# Designing a nanobody against a Campylobacterales protein-tyrosine-phosphatase

The target is a protein-tyrosine-phosphatase from Campylobacterales: MKSIIFVCLGNICRSSLAEGVANQRVKELGLNVKIESAGLSRYHNGEAPCALSQEIAKKHGLDISHQISQHTSEFDLGSFDLVVALDESNKKELLSMGLSNVKKLGDFGFGGKGVADLYYEPHKEEEVWEMVSVGVEKILEEMF

The starting nanobody, numbered sequentially rather than by an antibody scheme: EVQLVESGGGLVQAGGSLRLSCVASGIDIGDGSLAWYRQPPGNERDWVATISDRGAEYADSVKGRFTVSRDNAKNTLYLQMNSLEPEDTATYYCWDFFKGIWGQGTLVTVSS

A model of the two together, with the target as the first chain:
């Protein structure tokens, strides 16, 4: 069984959304894939996804309200087939931990562009949805 | 319970100024990301400005004319609107990132 983990800073807006989109697509395609998400900060541990990500997901028929933010230390990141960073800062921190299996979500269809942090740019929720949706699709195409 | 209450709207002539206030309760605005949006009559809500620990960001249509700020002691978000144009006529809403909470809005009407 292949495995993917999405990692952003807080695991409430970007990586939580990516987990939800990936799980939905895996189910639609009948794939056997383990999907997780985590954050590089403990600040939001135990919290549900942020309201913006829940709203944009719901607009597209996806319920992510049951997810709970987790820190990367809850996982053996090196054991995943792919660790997907949401932006360059996430990727740099993951690489500094000695990981070699790290790619950015934006490497899959967006030329390496970072996914906007909705905390600072809440007006970009549709852009975030598009990047996550397209990126997840291309990741699954490459792995299968 | 989180509430956001906007005030300061009204009728103003083009070229004039208004200052909108958004008083928050149930959250501490000093730690958050907050935004102003506006809904022109018969149109969708448009983003106006966001304030966070990195400072402020503005929609192109209001840059140089509008300034967002906050007073942590009063738990209040402000929007200073200068050089108002008829196209700025809208109901203005404040919005909280973490709870996804909207205020009830305050109407600004700019007459030519």
């Amino acid at each position: 069984m292949k495995s993917i983990i999405f990692v952003c800073l807080g695991n409430i807006c970007r990586s939580s959304l990516a987990e939800g989109v990936a799980n939905q697509r895996v189910k639609e395609l009948g794939l056997n894939v383990k999907i997780e998400s985590a954050g590089l900060s403990r600040y939001h541990n135990g919290e549900a996804p942020c309201a913006l990500s829940q709203e944009i997901a719901k607009k597209h028929g996806l319920d992510i309200s049951h997810q709970i933010s987790q820190h990367t230390s809850e996982f053996d990141l090196g054991s995943f087939d792919l660790v997907v960073a949401l932006d360059e800062s996430n990727k740099k921190e993951l690489l500094s931990m000695g990981l070699s299996n790290v790619k950015k979500l934006g490497d899959f269809g967006f030329g390496g562009k970072g996914v906007a942090d909705l905390y600072y740019e809440p007006h970009k929720e549709e852009e975030v949805w598009e990047m996550v949706s397209v990126g997840v699709e291309k990741i699954l195409e490459e792995m299968f | 319970e989180v509430q956001l209450v906007e005030s300061g709207g009204g009728l103003v002539q083009a070229g004039g100024s208004l200052r909108l206030s958004c008083v928050a309760s149930g959250i501490d605005i000093g730690d958050g990301s907050l935004a102003w949006y506006r809904q022109p009559p018969g149109n969708e809500r448009d983003w106006v400005a966001t304030i966070s620990d990195r400072g402020a960001e503005y929609a192109d249509s209001v840059k140089g004319r509008f300034t967002v700020s906050r007073d942590n002691a009063k738990n209040t978000l402000y929007l200073q609107m200068n050089s108002l144009e008829p196209e700025d006529t809208a109901t203005y809403y404040c919005w909280d990132f973490f709870k996804g909470i909207w205020g009830q809005g305050t109407l600004v009407t700019v007459s030519s």

All structures and outcomes here are computed predictions, and none has been checked at the bench.

## CDR1, CDR2 and CDR3 around the target's Tyr119 loop

The first mutant is S33L. In the starting design, our initial baseline, Ser33 of CDR1 rests against target Tyr119 and hydrogen-bonds to its backbone. With S33L, the binder's predicted hold on the target loosens sharply. No reliable bound structure emerges. Leucine has no hydroxyl for that bond, and it is probably too bulky so close to the target's main chain.

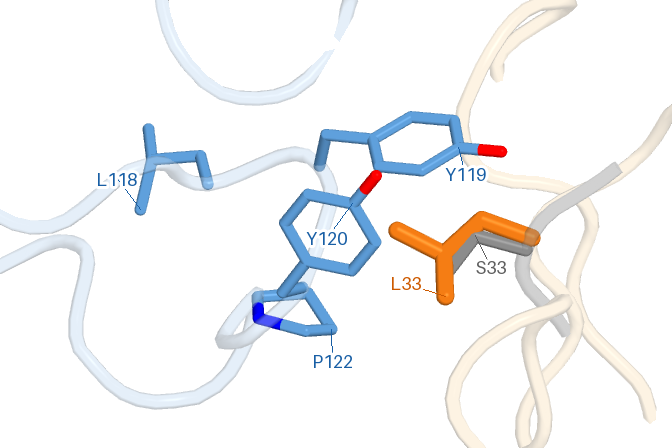
S33L beside target Leu118, Tyr119, Tyr120 and Pro122, with the old side chain in gray, the new one in orange and target residues in blue. Dashes in these pictures mark polar contacts in a single prediction; some don't hold up in repeat predictions, and the text doesn't count them.

Next is S52E/F97Y. Ser52 of CDR2 lies against target Tyr120, while Phe97 of CDR3 nestles among target Cys13, Cys50, Leu52, Leu118 and Tyr119. This mutant is predicted to engage the target far less strongly than the baseline, and it cannot be placed with confidence. Glutamate may crowd Tyr120, or the added hydroxyl may suit the largely nonpolar pocket poorly, but the two effects cannot be separated.

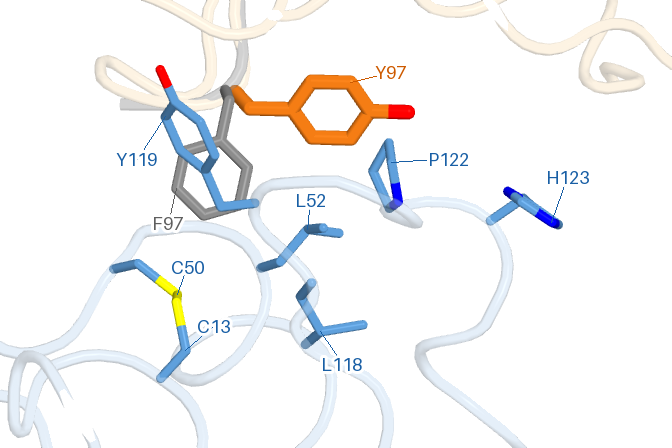
F97Y, overlaid on the earlier design's pose, among target Cys13, Cys50, Leu52, Leu118, Tyr119, Pro122 and His123.

I29V/G100A changes Ile29 of CDR1, which has no lasting target contact, and Gly100 of CDR3, which grazes Ala51 in a target helix. Under these changes, the modelled interface becomes neither noticeably stronger nor weaker, so the baseline stays. Val29 still has no steady partner and Ala100 still only brushes Ala51, which probably explains the indifference.

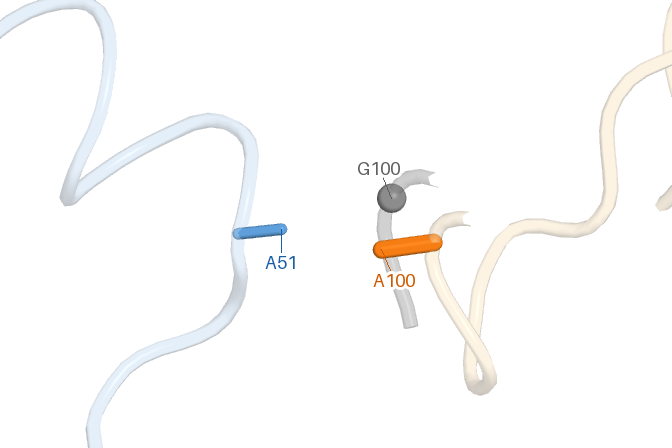
G100A next to target Ala51.

T50I changes the CDR2 threonine that leans on target Pro122. In this binder, it greatly reduces predicted binding. There is no trustworthy complex to inspect, but isoleucine replaces the hydroxyl with a larger hydrocarbon group, which may not fit against the proline ring.

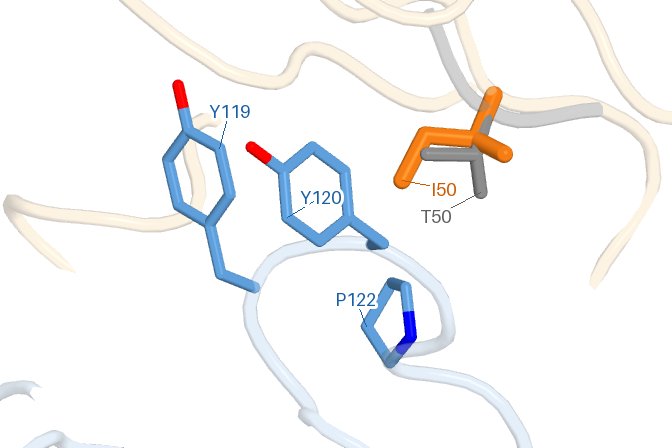
T50I near target Tyr119, Tyr120 and Pro122.

T50A puts a smaller side chain at the same contact with target Pro122. With it, the computed hold on the target loosens drastically, and the binding geometry is again uncertain. Alanine may leave a gap. Since both larger and smaller nonpolar residues fare badly, threonine's size, its hydroxyl or both seem to matter.

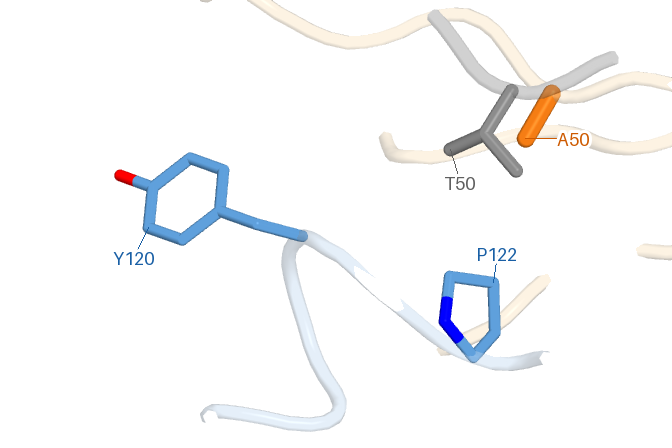
T50A near target Tyr120 and Pro122.

G100D puts an acid where the binder's glycine skims target Ala51. The mutant is expected to engage the target much less strongly than the baseline, and it yields no dependable structure. Alanine is tolerated here, so losing glycine is an unlikely cause. Repulsion from Glu55, on the same target helix, is more plausible.

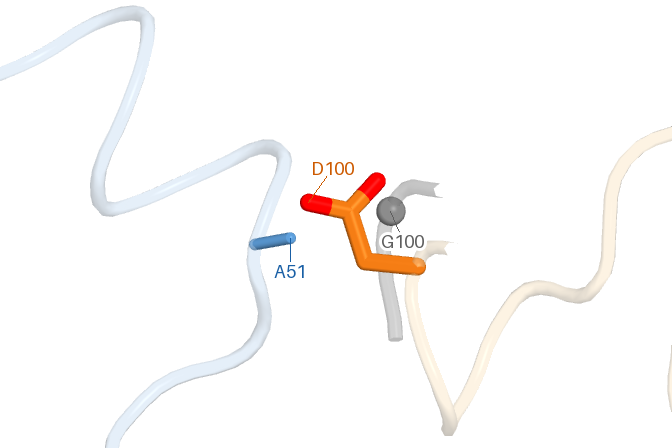
G100D next to target Ala51.

G32P/S33Y alters two CDR1 neighbors: Gly32 just reaches target Tyr119, and Ser33 bonds to its backbone. Under this pair, the predicted interface becomes far weaker, with no credible bound arrangement. Proline restricts the loop and removes a backbone NH, while tyrosine is much too long to put its hydroxyl where serine does. Either could be responsible, though S33L already suggests that position 33 dislikes bulk.

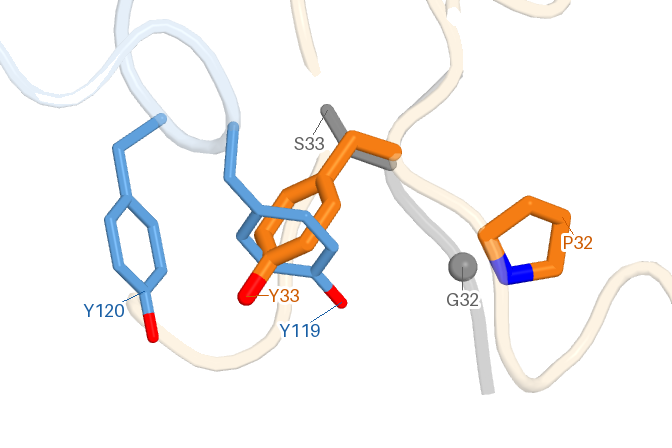
G32P/S33Y, overlaid on the earlier design's pose, beside target Tyr119 and Tyr120.

## The aromatic pair in CDR3

F97A/G100A removes the binder ring lodged among target Cys13, Cys50, Leu52, Leu118 and Tyr119, and adds a methyl near target Ala51. In this binder, the pair severely reduces modelled binding, leaving no reliable contacts to read. G100A looks harmless alongside I29V, so suspicion falls on the emptied pocket, although F97A is not tried alone.

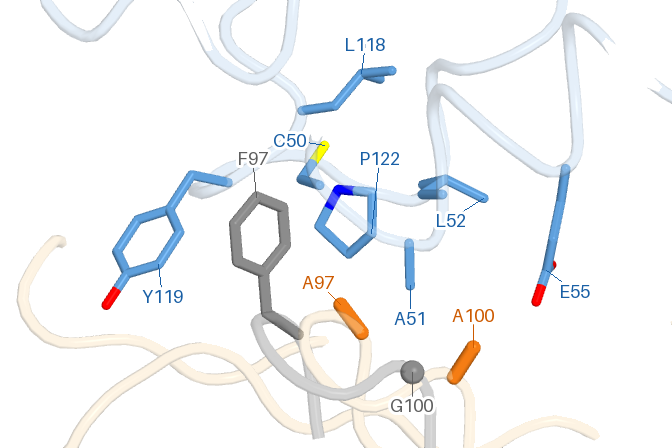
F97A/G100A with target Cys50, Ala51, Leu52, Glu55, Leu118, Tyr119 and Pro122.

F97N swaps only that pocket-filling ring, this time for a small amide. With F97N, the binder's predicted grip loosens greatly, and no convincing complex forms. Asparagine probably covers too little nonpolar surface, and its amide is costly to pull out of water. All three mutants that alter position 97 are consistent with a preference for a large, fully nonpolar side chain.

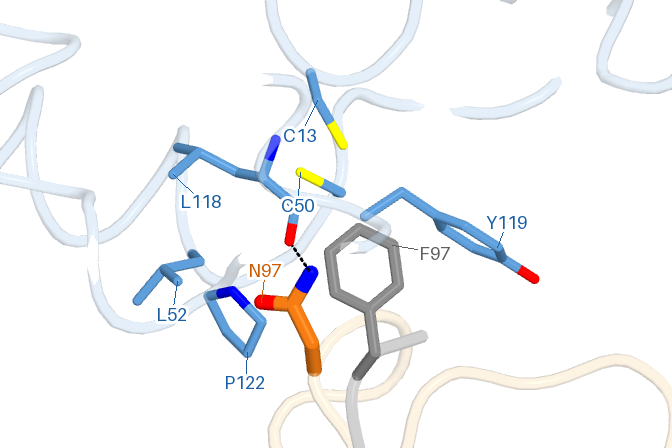
F97N among target Cys13, Cys50, Leu52, Leu118, Tyr119 and Pro122.

R54M/F98Y changes Arg54 of CDR2, which lies along target Tyr120, and Phe98 of CDR3, which meets target His44. The mutant is computed to engage the target less strongly than the baseline. Met54 still touches Tyr120, but Tyr98 has no persistent contact, and binder Asp53 loses its hydrogen bond to Tyr120. Both losses could contribute, and neither change can be blamed alone.

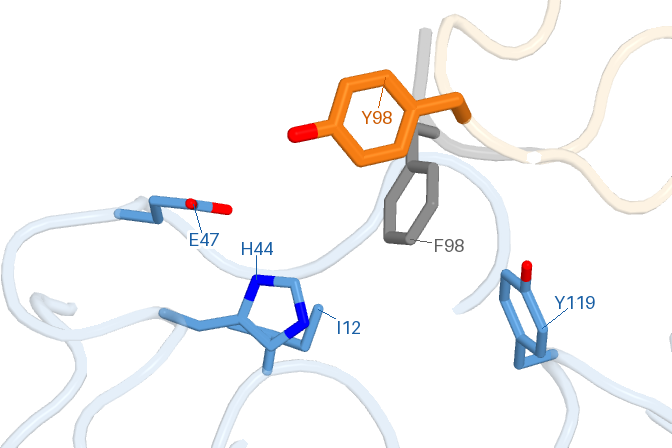
F98Y with target Ile12, His44, Glu47 and Tyr119.

F98W enlarges the binder ring that meets target His44. Under F98W, the predicted interface becomes stronger, and this mutant is the new baseline. Trp98 keeps His44 and also reaches target Ile12 and Tyr119. The broader indole apparently bridges neighboring target loops that a single ring cannot span.

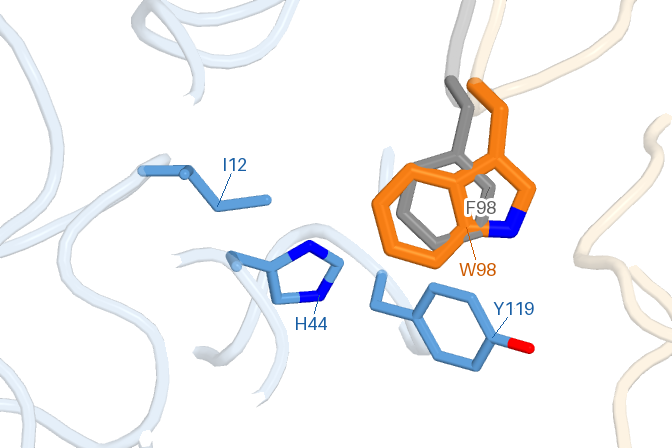
F98W with target Ile12, His44 and Tyr119.

## The target's Ala51 helix and neighboring loops

G30S/G100N is built on the Trp98 baseline. Gly30 of CDR1 has no stable target contact, and binder Gly100 now lightly brushes target Ala51 and Glu55. With these changes, the modelled hold tightens, and both are carried forward. Ser30 finds no steady partner, whereas Asn100 settles against Ala51 and hydrogen-bonds to Glu55.

A neutral amide can donate a hydrogen bond to glutamate, whereas alanine's methyl cannot and aspartate would be repelled. That reading fits every substitution at position 100, although an indirect contribution from Ser30 cannot be excluded.

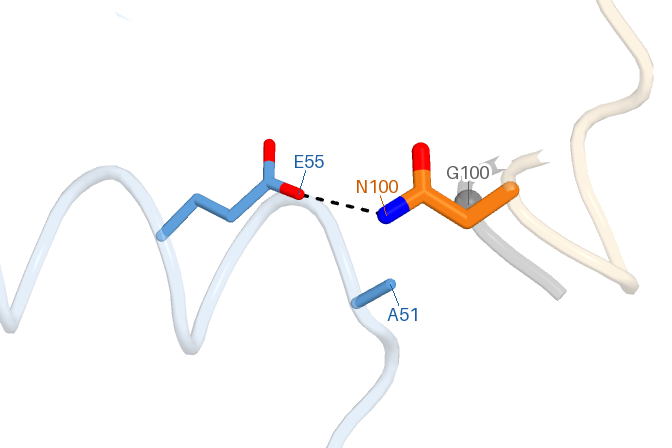
G100N with target Ala51 and Glu55.

R54Q replaces the binder arginine lying along target Tyr120 with a shorter, neutral residue. This mutant is predicted to engage the target less strongly than the baseline, so Arg54 stays. Gln54 still rests on Tyr120, so the contacts do not explain the drop. Arginine's charge or reach may matter, which would also fit the R54M/F98Y result.

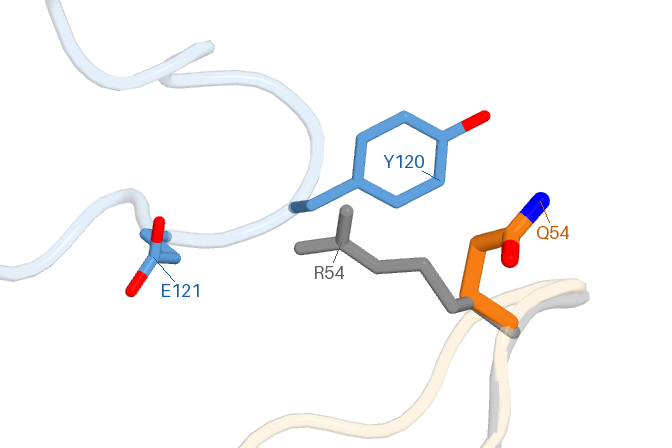
R54Q with target Tyr120 and Glu121.

G32S adds a small side chain to the CDR1 glycine that grazes target Tyr119. In this binder, it boosts predicted binding and joins the baseline. The backbones of binder Ser32 and Ser33 each gain a hydrogen bond to Tyr119, while that of binder Asp31 loses one. Because the new bonds come from the main chain, serine probably helps by favoring a better-matched loop shape, without the severe constraints of proline.

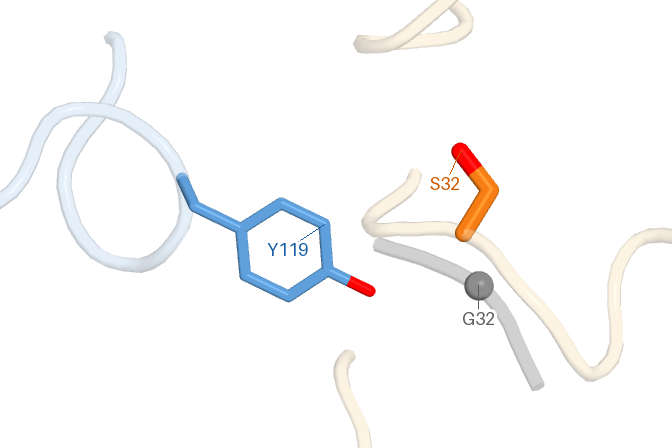
G32S beside target Tyr119.

S52D/W98A changes binder Ser52, which sits against target Tyr120, and binder Trp98, which spans target Ile12, His44 and Tyr119. Under this pair, the computed interface becomes much weaker, and neither change is kept. The binder cannot be positioned reliably. Losing the indole is an obvious suspect, but both mutants with an acid at binder position 52 fare badly, so aspartate may share the blame.

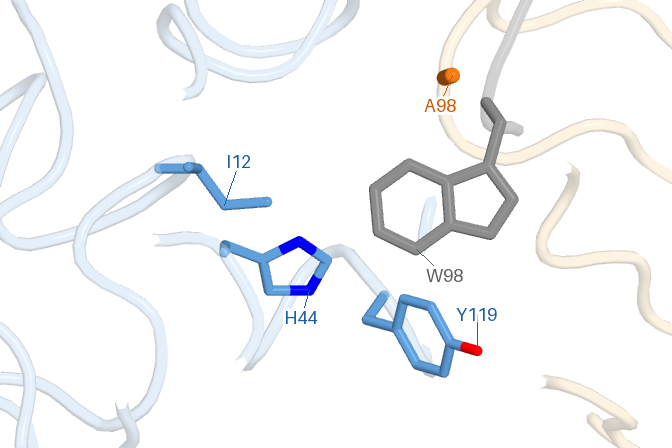
W98A with target Ile12, His44 and Tyr119.

## The whole interface

The best design carries G30S/G32S/F98W/G100N. It is predicted to bind far better than the starting nanobody, and its interface is modelled with confidence.

Its sequence: EVQLVESGGGLVQAGGSLRLSCVASGIDISDSSLAWYRQPPGNERDWVATISDRGAEYADSVKGRFTVSRDNAKNTLYLQMNSLEPEDTATYYCWDFWKNIWGQGTLVTVSS

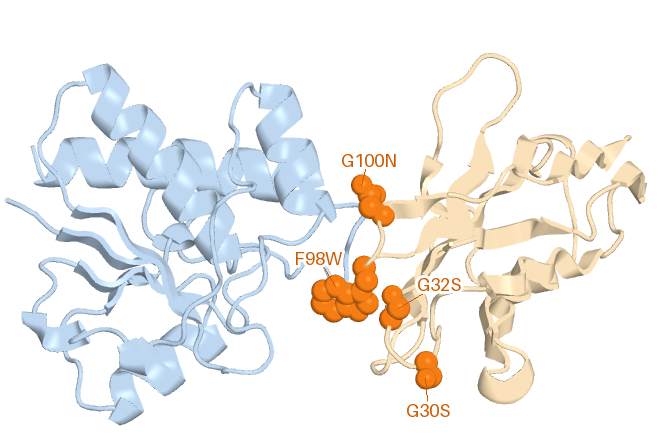
The final complex, with the target in pale blue, the binder in pale orange and side chains that differ from the start as orange spheres.

The predictions favor a binder that surrounds the target loop from Leu118 to His123. In CDR3, that means a nonpolar ring at Phe97, against target Cys13, Cys50, Leu118 and Tyr119, and a broad aromatic at Trp98, across target Ile12, His44 and Tyr119. A neutral hydrogen-bond donor, Asn100, appears to suit target Glu55.

In CDR1, the models favor small residues, Ser32 and Ser33, that let the backbone bond to target Tyr119. In CDR2, they favor keeping Thr50 on target Pro122, and Ser52, Asp53 and Arg54 around target Tyr120. Binder Trp47 contacts target His123, and binder Trp95 contacts target Leu52 and Pro122, but like Asp53 they are never varied.

The predictions argue against bulk at binder position 33, isoleucine or alanine at 50, giving up arginine at 54, small or polar replacements at 97, and an acid at 100. Proline at 32, acids at 52, and tyrosine or alanine at 98 also look unfavorable, though that evidence comes only from paired changes.